The surface our binder covered on segregation and condensation protein B ran across several helices and their connecting loops, mixing hydrophobic patches with charged side chains and exposed backbone. The binder was a helical miniprotein of 94 residues. Every structure and every verdict on binding here came from computation, not measurement.

The target sequence: MPLFFSDNLRAALECLLFVAGGPVSVDSLAACLGVKPGDVDELAAELQELYAREERGLQIRAVAGGYQMCTRPEFASYCEALLRPELPALSRAALETLAIIAYRQPVTRTEMEYIRGVKVDGVLNTLISRGLVQEVGRKEAPGRPILYGTTPKFLEFFGLKDLKELPPLEDVAASQENSREAGGRGSIPGHPGEE

The starting binder: SREELKAKLRRRRKIKLMVRGLQRFYHGKNARRLNVDPGAPPSENAARVAERLGESEAQEADLAGILESSEEYFDEIMRKFDYEIEELEEELAQ

Modelled complex:
Amino acid sequence: MPLFFSDNLRAALECLLFVAGGPVSVDSLAACLGVKPGDVDELAAELQELYAREERGLQIRAVAGGYQMCTRPEFASYCEALLRPELPALSRAALETLAIIAYRQPVTRTEMEYIRGVKVDGVLNTLISRGLVQEVGRKEAPGRPILYGTTPKFLEFFGLKDLKELPPLEDVAASQENSREAGGRGSIPGHPGEE
Amino acid sequence: SREELKAKLRRRRKIKLMVRGLQRFYHGKNARRLNVDPGAPPSENAARVAERLGESEAQEADLAGILESSEEYFDEIMRKFDYEIEELEEELAQ
């Protein structure tokens, strides 16, 4: 069939729906493609037919004044399995200890116990067995205690590119202070308010 | 003693901040993986994912539960921190 206006307008519509990641109005699609709204409807019908005929994993749905690319419902369980969040499956004690190691590494067991106020042997063994924590050396002190640090798996688990991406505690504290200060007033001018 | 309580309070607050630092990255990772807004409520994000999946309202509710359980893990831990910190602050105020 000869093409009268522009090559690949249907492919362009497909690209727009893919990039949008959600519903797009007919008017927006028409403006982007340089066509009339009715032309968008015709192109979308062609895409819908193509996707249905080829039994693909994706479909084009008409939604609230526009179109959206989405998966076909018969694959929902596969999609949900991939999308189900991977919960850390760590006890609170293990998560606290992991956070201490992440921010204070290289750190000894005794230093962890000082910060937590309790023994950490069991949770530390759990973190090591889960591959989140590793031995990284020995401290130059009596007894040469083991120094611990995080692993590449820890970075992957929390979605960090490297340890430098951990927010400094000052930045985390500033967010908390801003929330508290939203409801209060400052101290009297010219005098320290802490004492 | 009062000085021990102050030291314990400082340590609890600092550990809470460390855990919150990890929480922010975990939630951001999941939001990127799901292509949703980490600042939006789980029900709104579930609707967005359900639209992408072509799923029914019943399946949307299941998905909302999955997203809520991910947030609930850290929320429960943060509530326990808050309770402990409040108890220490009350003891210091006496």

Each mutant was built on, and compared with, the best design so far, which I'll call the reference.

## R11Y/G21Y/I77W

For the R11Y/G21Y/I77W mutant, predicted affinity declined steeply. In the starting binder, Arg11 lay against target Ile115, Ile77 against target Arg92, and Gly21 grazed target Tyr103, Pro167 and Val172. The mutant could not be placed reliably. Three aromatic side chains may have crowded the interface, but we couldn't blame any one.

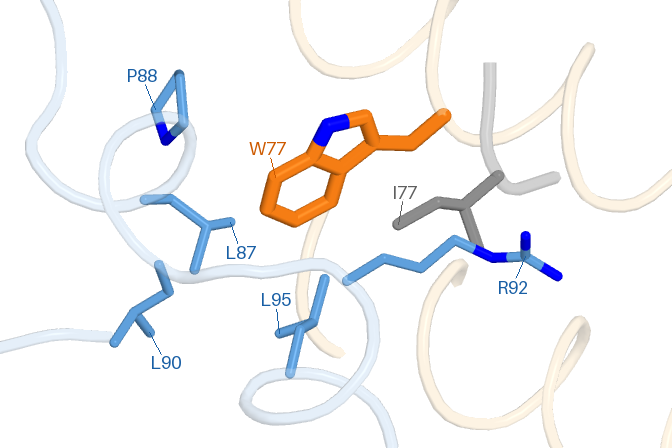
I77W near target Leu87, Pro88, Leu90, Arg92 and Leu95, with the old side chain gray, the new one orange and target residues blue. Dashes in these pictures mark polar contacts in a single prediction; a bond that most other predictions lack is treated as absent in the text.

## M18Y

The M18Y mutant was predicted to bind about as well as the reference. Like methionine, tyrosine nestled among target Ala99, Ile100, Tyr103, Arg104 and Leu169, and it added hydrogen bonds to target Arg104 and the Gly186 backbone. Neighboring binder residues lost contacts, perhaps offsetting that gain. Methionine stayed.

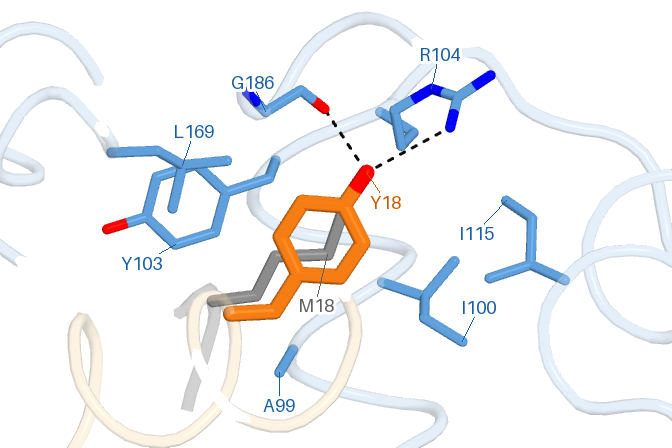
M18Y among target Ala99, Ile100, Tyr103, Arg104, Leu169 and Gly186.

## R12S/K14Q/R33G

What R12S/K14Q/R33G did to modelled binding was probably to weaken it. Binder Gln14 replaced a like-charge encounter with target Arg104 by a hydrogen bond, while position 12 lost only glancing contacts. Binder Arg33, however, had hydrogen-bonded to the backbone of target Leu82, Leu83 and Arg84, and glycine held nothing. That was a plausible cost, though never tested alone.

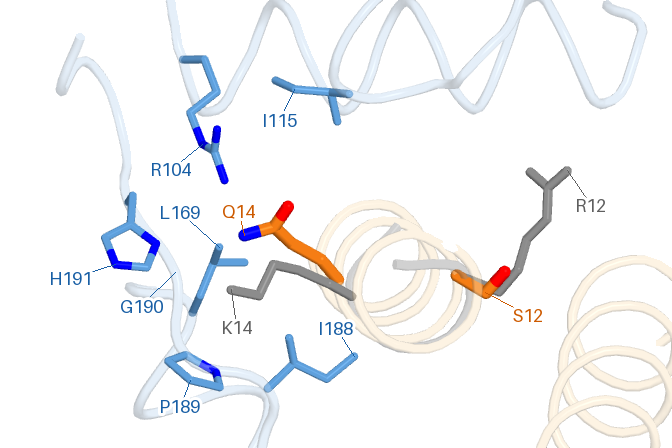
K14Q and R12S with target Arg104, Ile115, Leu169 and Ile188.

## F81M

So, F81M versus the reference: the mutant bound tighter in the prediction, and became the new reference. Both side chains, on the binder's third helix, rested against target Glu96, but flexible methionine may have suited that charged spot better than a rigid ring. Elsewhere, binder Arg11 gained hydrogen bonds to the backbone of target Tyr114 and Ile115.

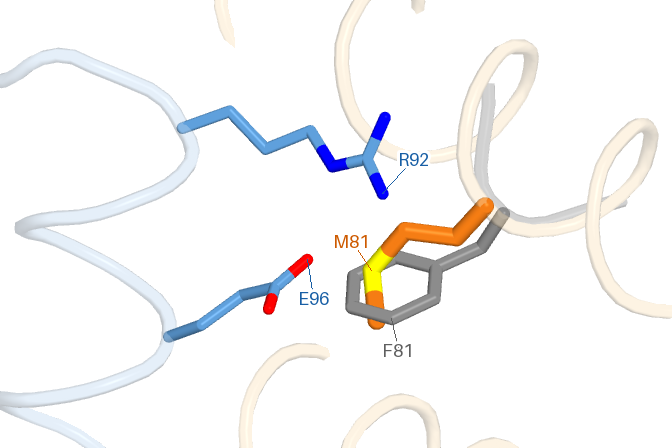
F81M beside target Arg92 and Glu96.

## K80E

Consider K80E, which lowered the computed affinity. Binder Lys80 had leaned on target Arg92. You might expect glutamate to pair with that arginine, but it hardly reached it, and binder Arg11 lost its new bonds. Opposite charge alone was apparently not enough.

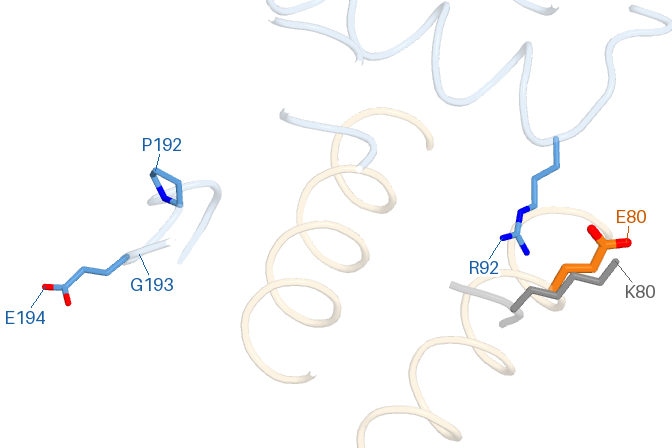
K80E with target Arg92, Pro192, Gly193 and Glu194.

## Y83E

For the Y83E mutant, predicted affinity held steady, and the reference stood. Binder Tyr83 had no lasting partner, and glutamate met only the target's last residue, Glu195, suggesting a peripheral position. Binder Arg11 lost its backbone bonds here too, so their loss needn't mean a worse result.

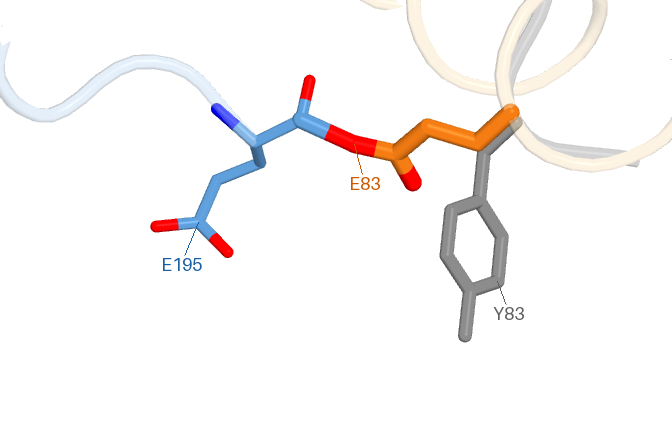
Y83E beside target Glu195.

## K29Y

The K29Y mutant was expected to bind the target less well. Binder Lys29, on the first helix, had hydrogen-bonded to the backbone of target Glu156 and Phe157. Tyrosine still touched both, but bonded to target Glu86 instead. Lysine's charged tip was presumably the better match for those backbone carbonyls.

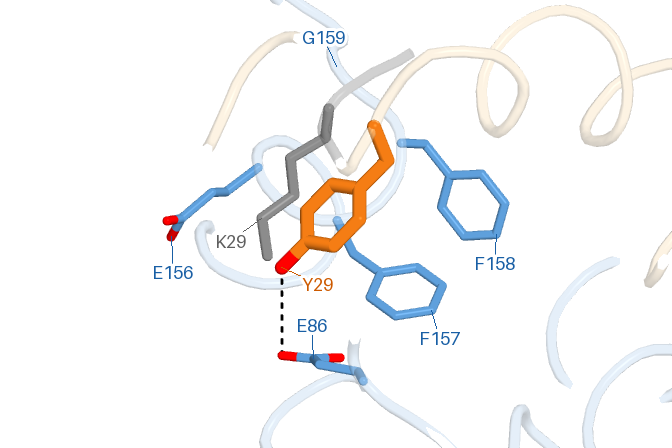
K29Y with target Glu86, Glu156, Phe157, Phe158 and Gly159.

## M81N

So, M81N versus the reference: they were predicted to bind about equally, and methionine stayed. Asparagine made a hydrogen bond to target Glu96 where methionine had simply pressed against it. The earlier gain may therefore have owed more to removing phenylalanine than to methionine itself.

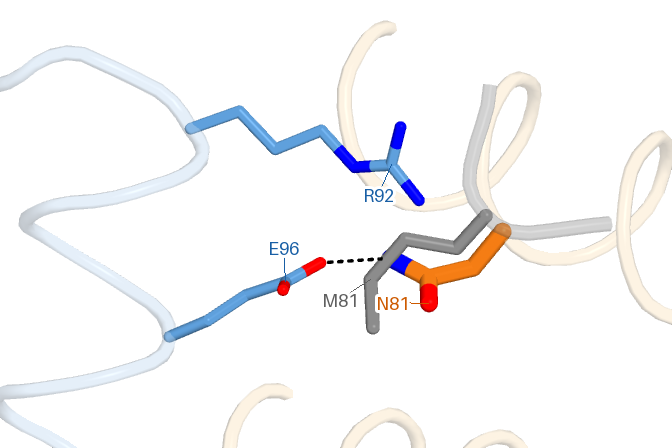
M81N beside target Arg92 and Glu96.

## Y26I/G54I/Y73M

Consider Y26I/G54I/Y73M: computed affinity fell far below the reference. Binder Tyr26 and Tyr73 had both lain against target Pro88, while hydrogen-bonding to the backbone of target Glu86 and Leu90, respectively. Their replacements kept some hydrophobic contact but neither bond, binder Ile54 found no stable partner, and the binder shifted. I suspect the tyrosines, although the substitutions weren't separated.

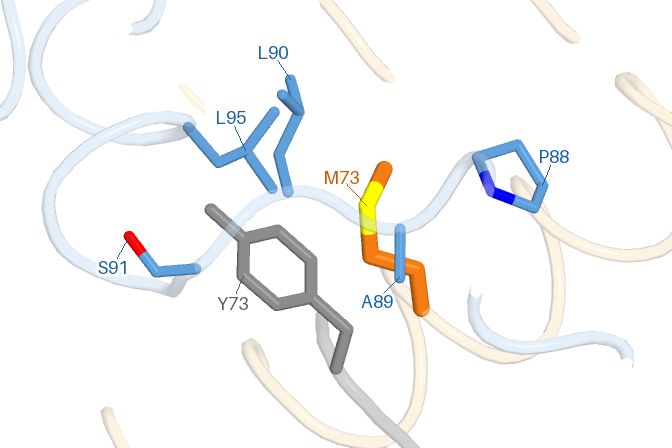
Y73M with target Pro88, Ala89, Leu90, Ser91 and Leu95.

## E84Y

For the E84Y mutant, modelled affinity declined. Binder Glu84 had formed a salt bridge with target Arg92, despite sitting near the like charge of target Glu96. Tyrosine merely rested on the arginine, and the binder moved. The charge pair seemed worth more than the ring's contact.

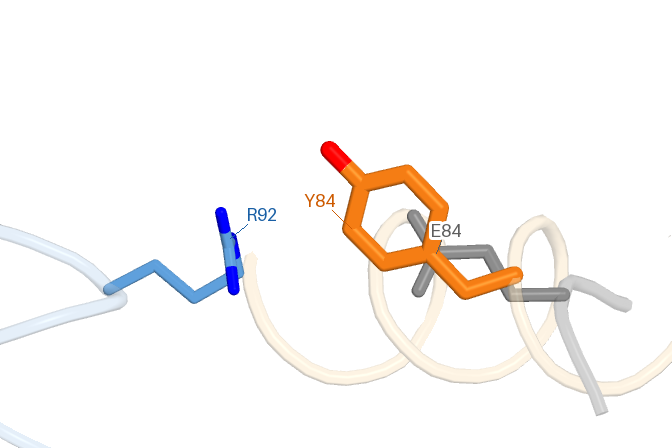
E84Y beside target Arg92, with the old binder laid onto the new pose.

## R12W

The R12W mutant bound worse, according to the prediction. In this reference, binder Arg12 made a salt bridge to target Glu96, close to target Arg92 and Arg116. Tryptophan only brushed Arg92. Losing the bridge apparently outweighed any relief from the nearby positive charges.

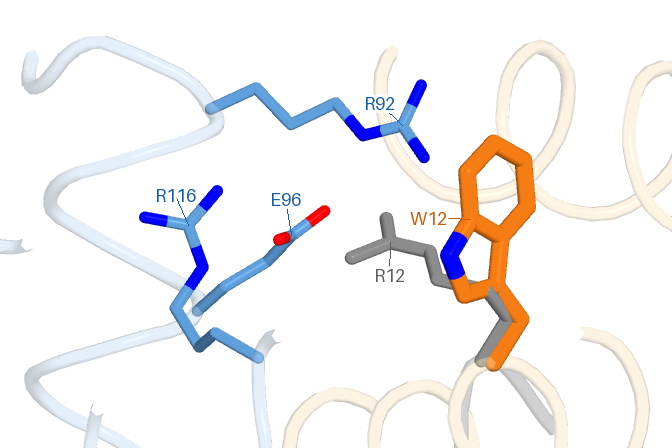
R12W with target Arg92, Glu96 and Arg116.

## R52N

What R52N did to predicted binding was weaken it greatly. Arg52, on the binder's second helix, had shared a backbone-to-backbone hydrogen bond with Thr71 on a target strand. With asparagine, that contact vanished and the binder repositioned. Since asparagine has the same backbone, the contacts don't explain why the side chain mattered so much.

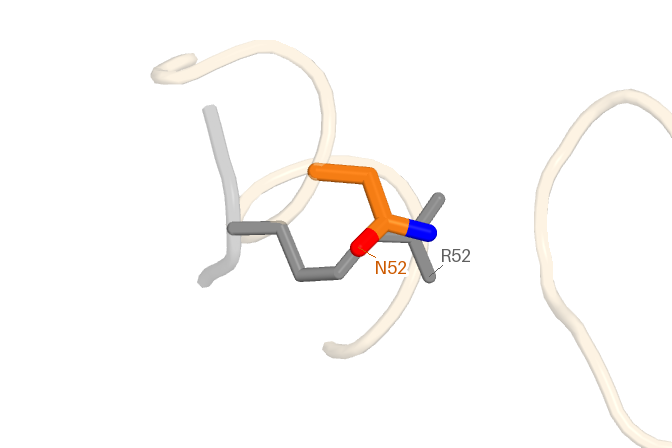
R52N, with the old binder laid onto the new pose and no target residue near enough to draw.

## S70I

So, S70I versus the reference: the mutant was computed to bind slightly tighter, and was carried forward. Serine had scarcely reached target Pro85 and Leu87, whereas isoleucine settled against both, a reasonable fit for a hydrophobic stretch of loop. Binder Asp62 also gained a salt bridge to target Arg84.

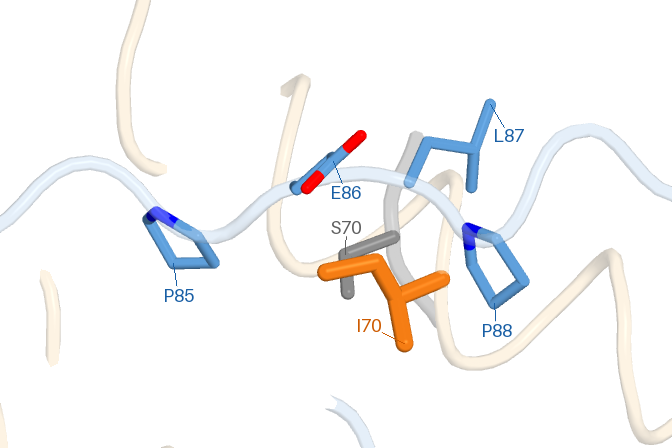
S70I with target Pro85, Glu86, Leu87 and Pro88.

## S69E

Consider S69E, which neither raised nor lowered predicted affinity appreciably. Serine and glutamate alike only skimmed target Leu87, so this position probably contributed little. The reference kept its serine.

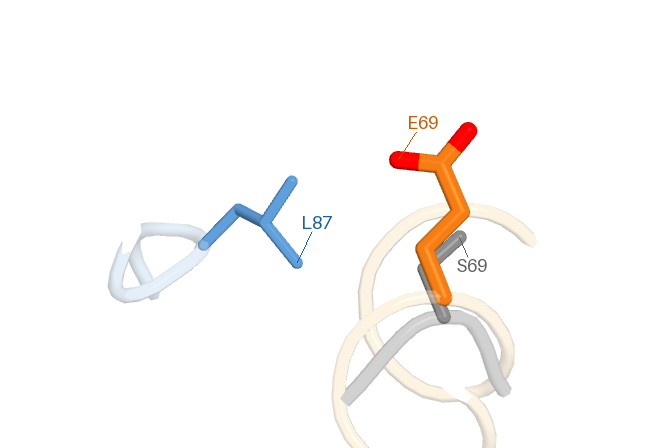
S69E beside target Leu87.

## R20Y/E55L/K80E

For the R20Y/E55L/K80E mutant, predicted affinity improved slightly, making it the reference. Binder Tyr20 kept arginine's contact with target Val172 and also lay against target Gln176. Binder Leu55 removed a negative charge from beside the target's Glu80. The binder's own Glu80 now made a salt bridge to target Arg92. K80E had done worse alone, on an earlier reference, so either its surroundings mattered or the other substitutions covered its cost.

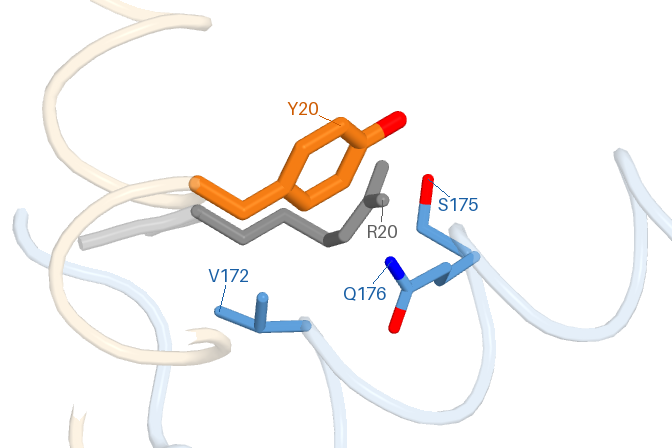
R20Y with target Val172, Ser175 and Gln176.

## The design and its target

The best design overall carried R20Y/E55L/S70I/K80E/F81M and was predicted to bind far better than the start, with a confidently modelled interface.

Its sequence: SREELKAKLRRRRKIKLMVYGLQRFYHGKNARRLNVDPGAPPSENAARVAERLGLSEAQEADLAGILESIEEYFDEIMREMDYEIEELEEELAQ

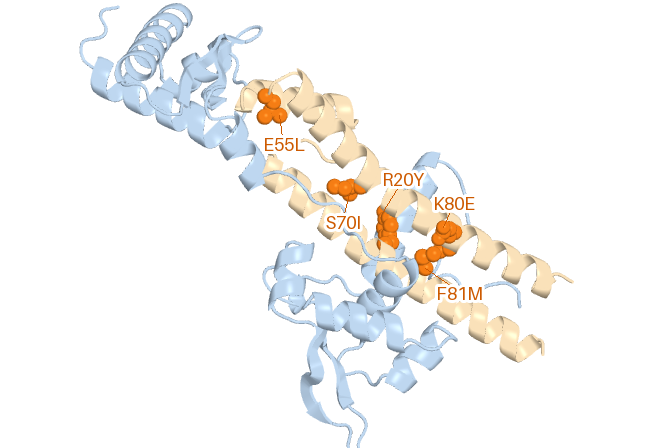
The final complex, with the target pale blue, the binder pale orange and side chains that differ from the start as orange spheres.

What did this target want? The predictions favored a hydrophobic face on the binder's first helix, where Ile15, Met18, Val19 and Leu22 covered the target helix around Ala99, with tyrosine tolerated at 18. On the third helix, they favored methionine or asparagine over phenylalanine at 81 and, modestly, isoleucine at 70. Binder Tyr20, Leu55 and Glu80 earned their slight advantage only as a group.

Around that core, the predictions favored specific polar partners: binder Arg12 for target Glu96, binder Glu84 for target Arg92, and binder Lys29 for the target backbone. They also favored keeping binder Arg52 and, on evidence from combined substitutions only, Tyr26, Arg33 and Tyr73. What they disfavored was loading binder positions 11, 21 and 77 with aromatics all at once, or trading a well-paired charge for a bulky ring.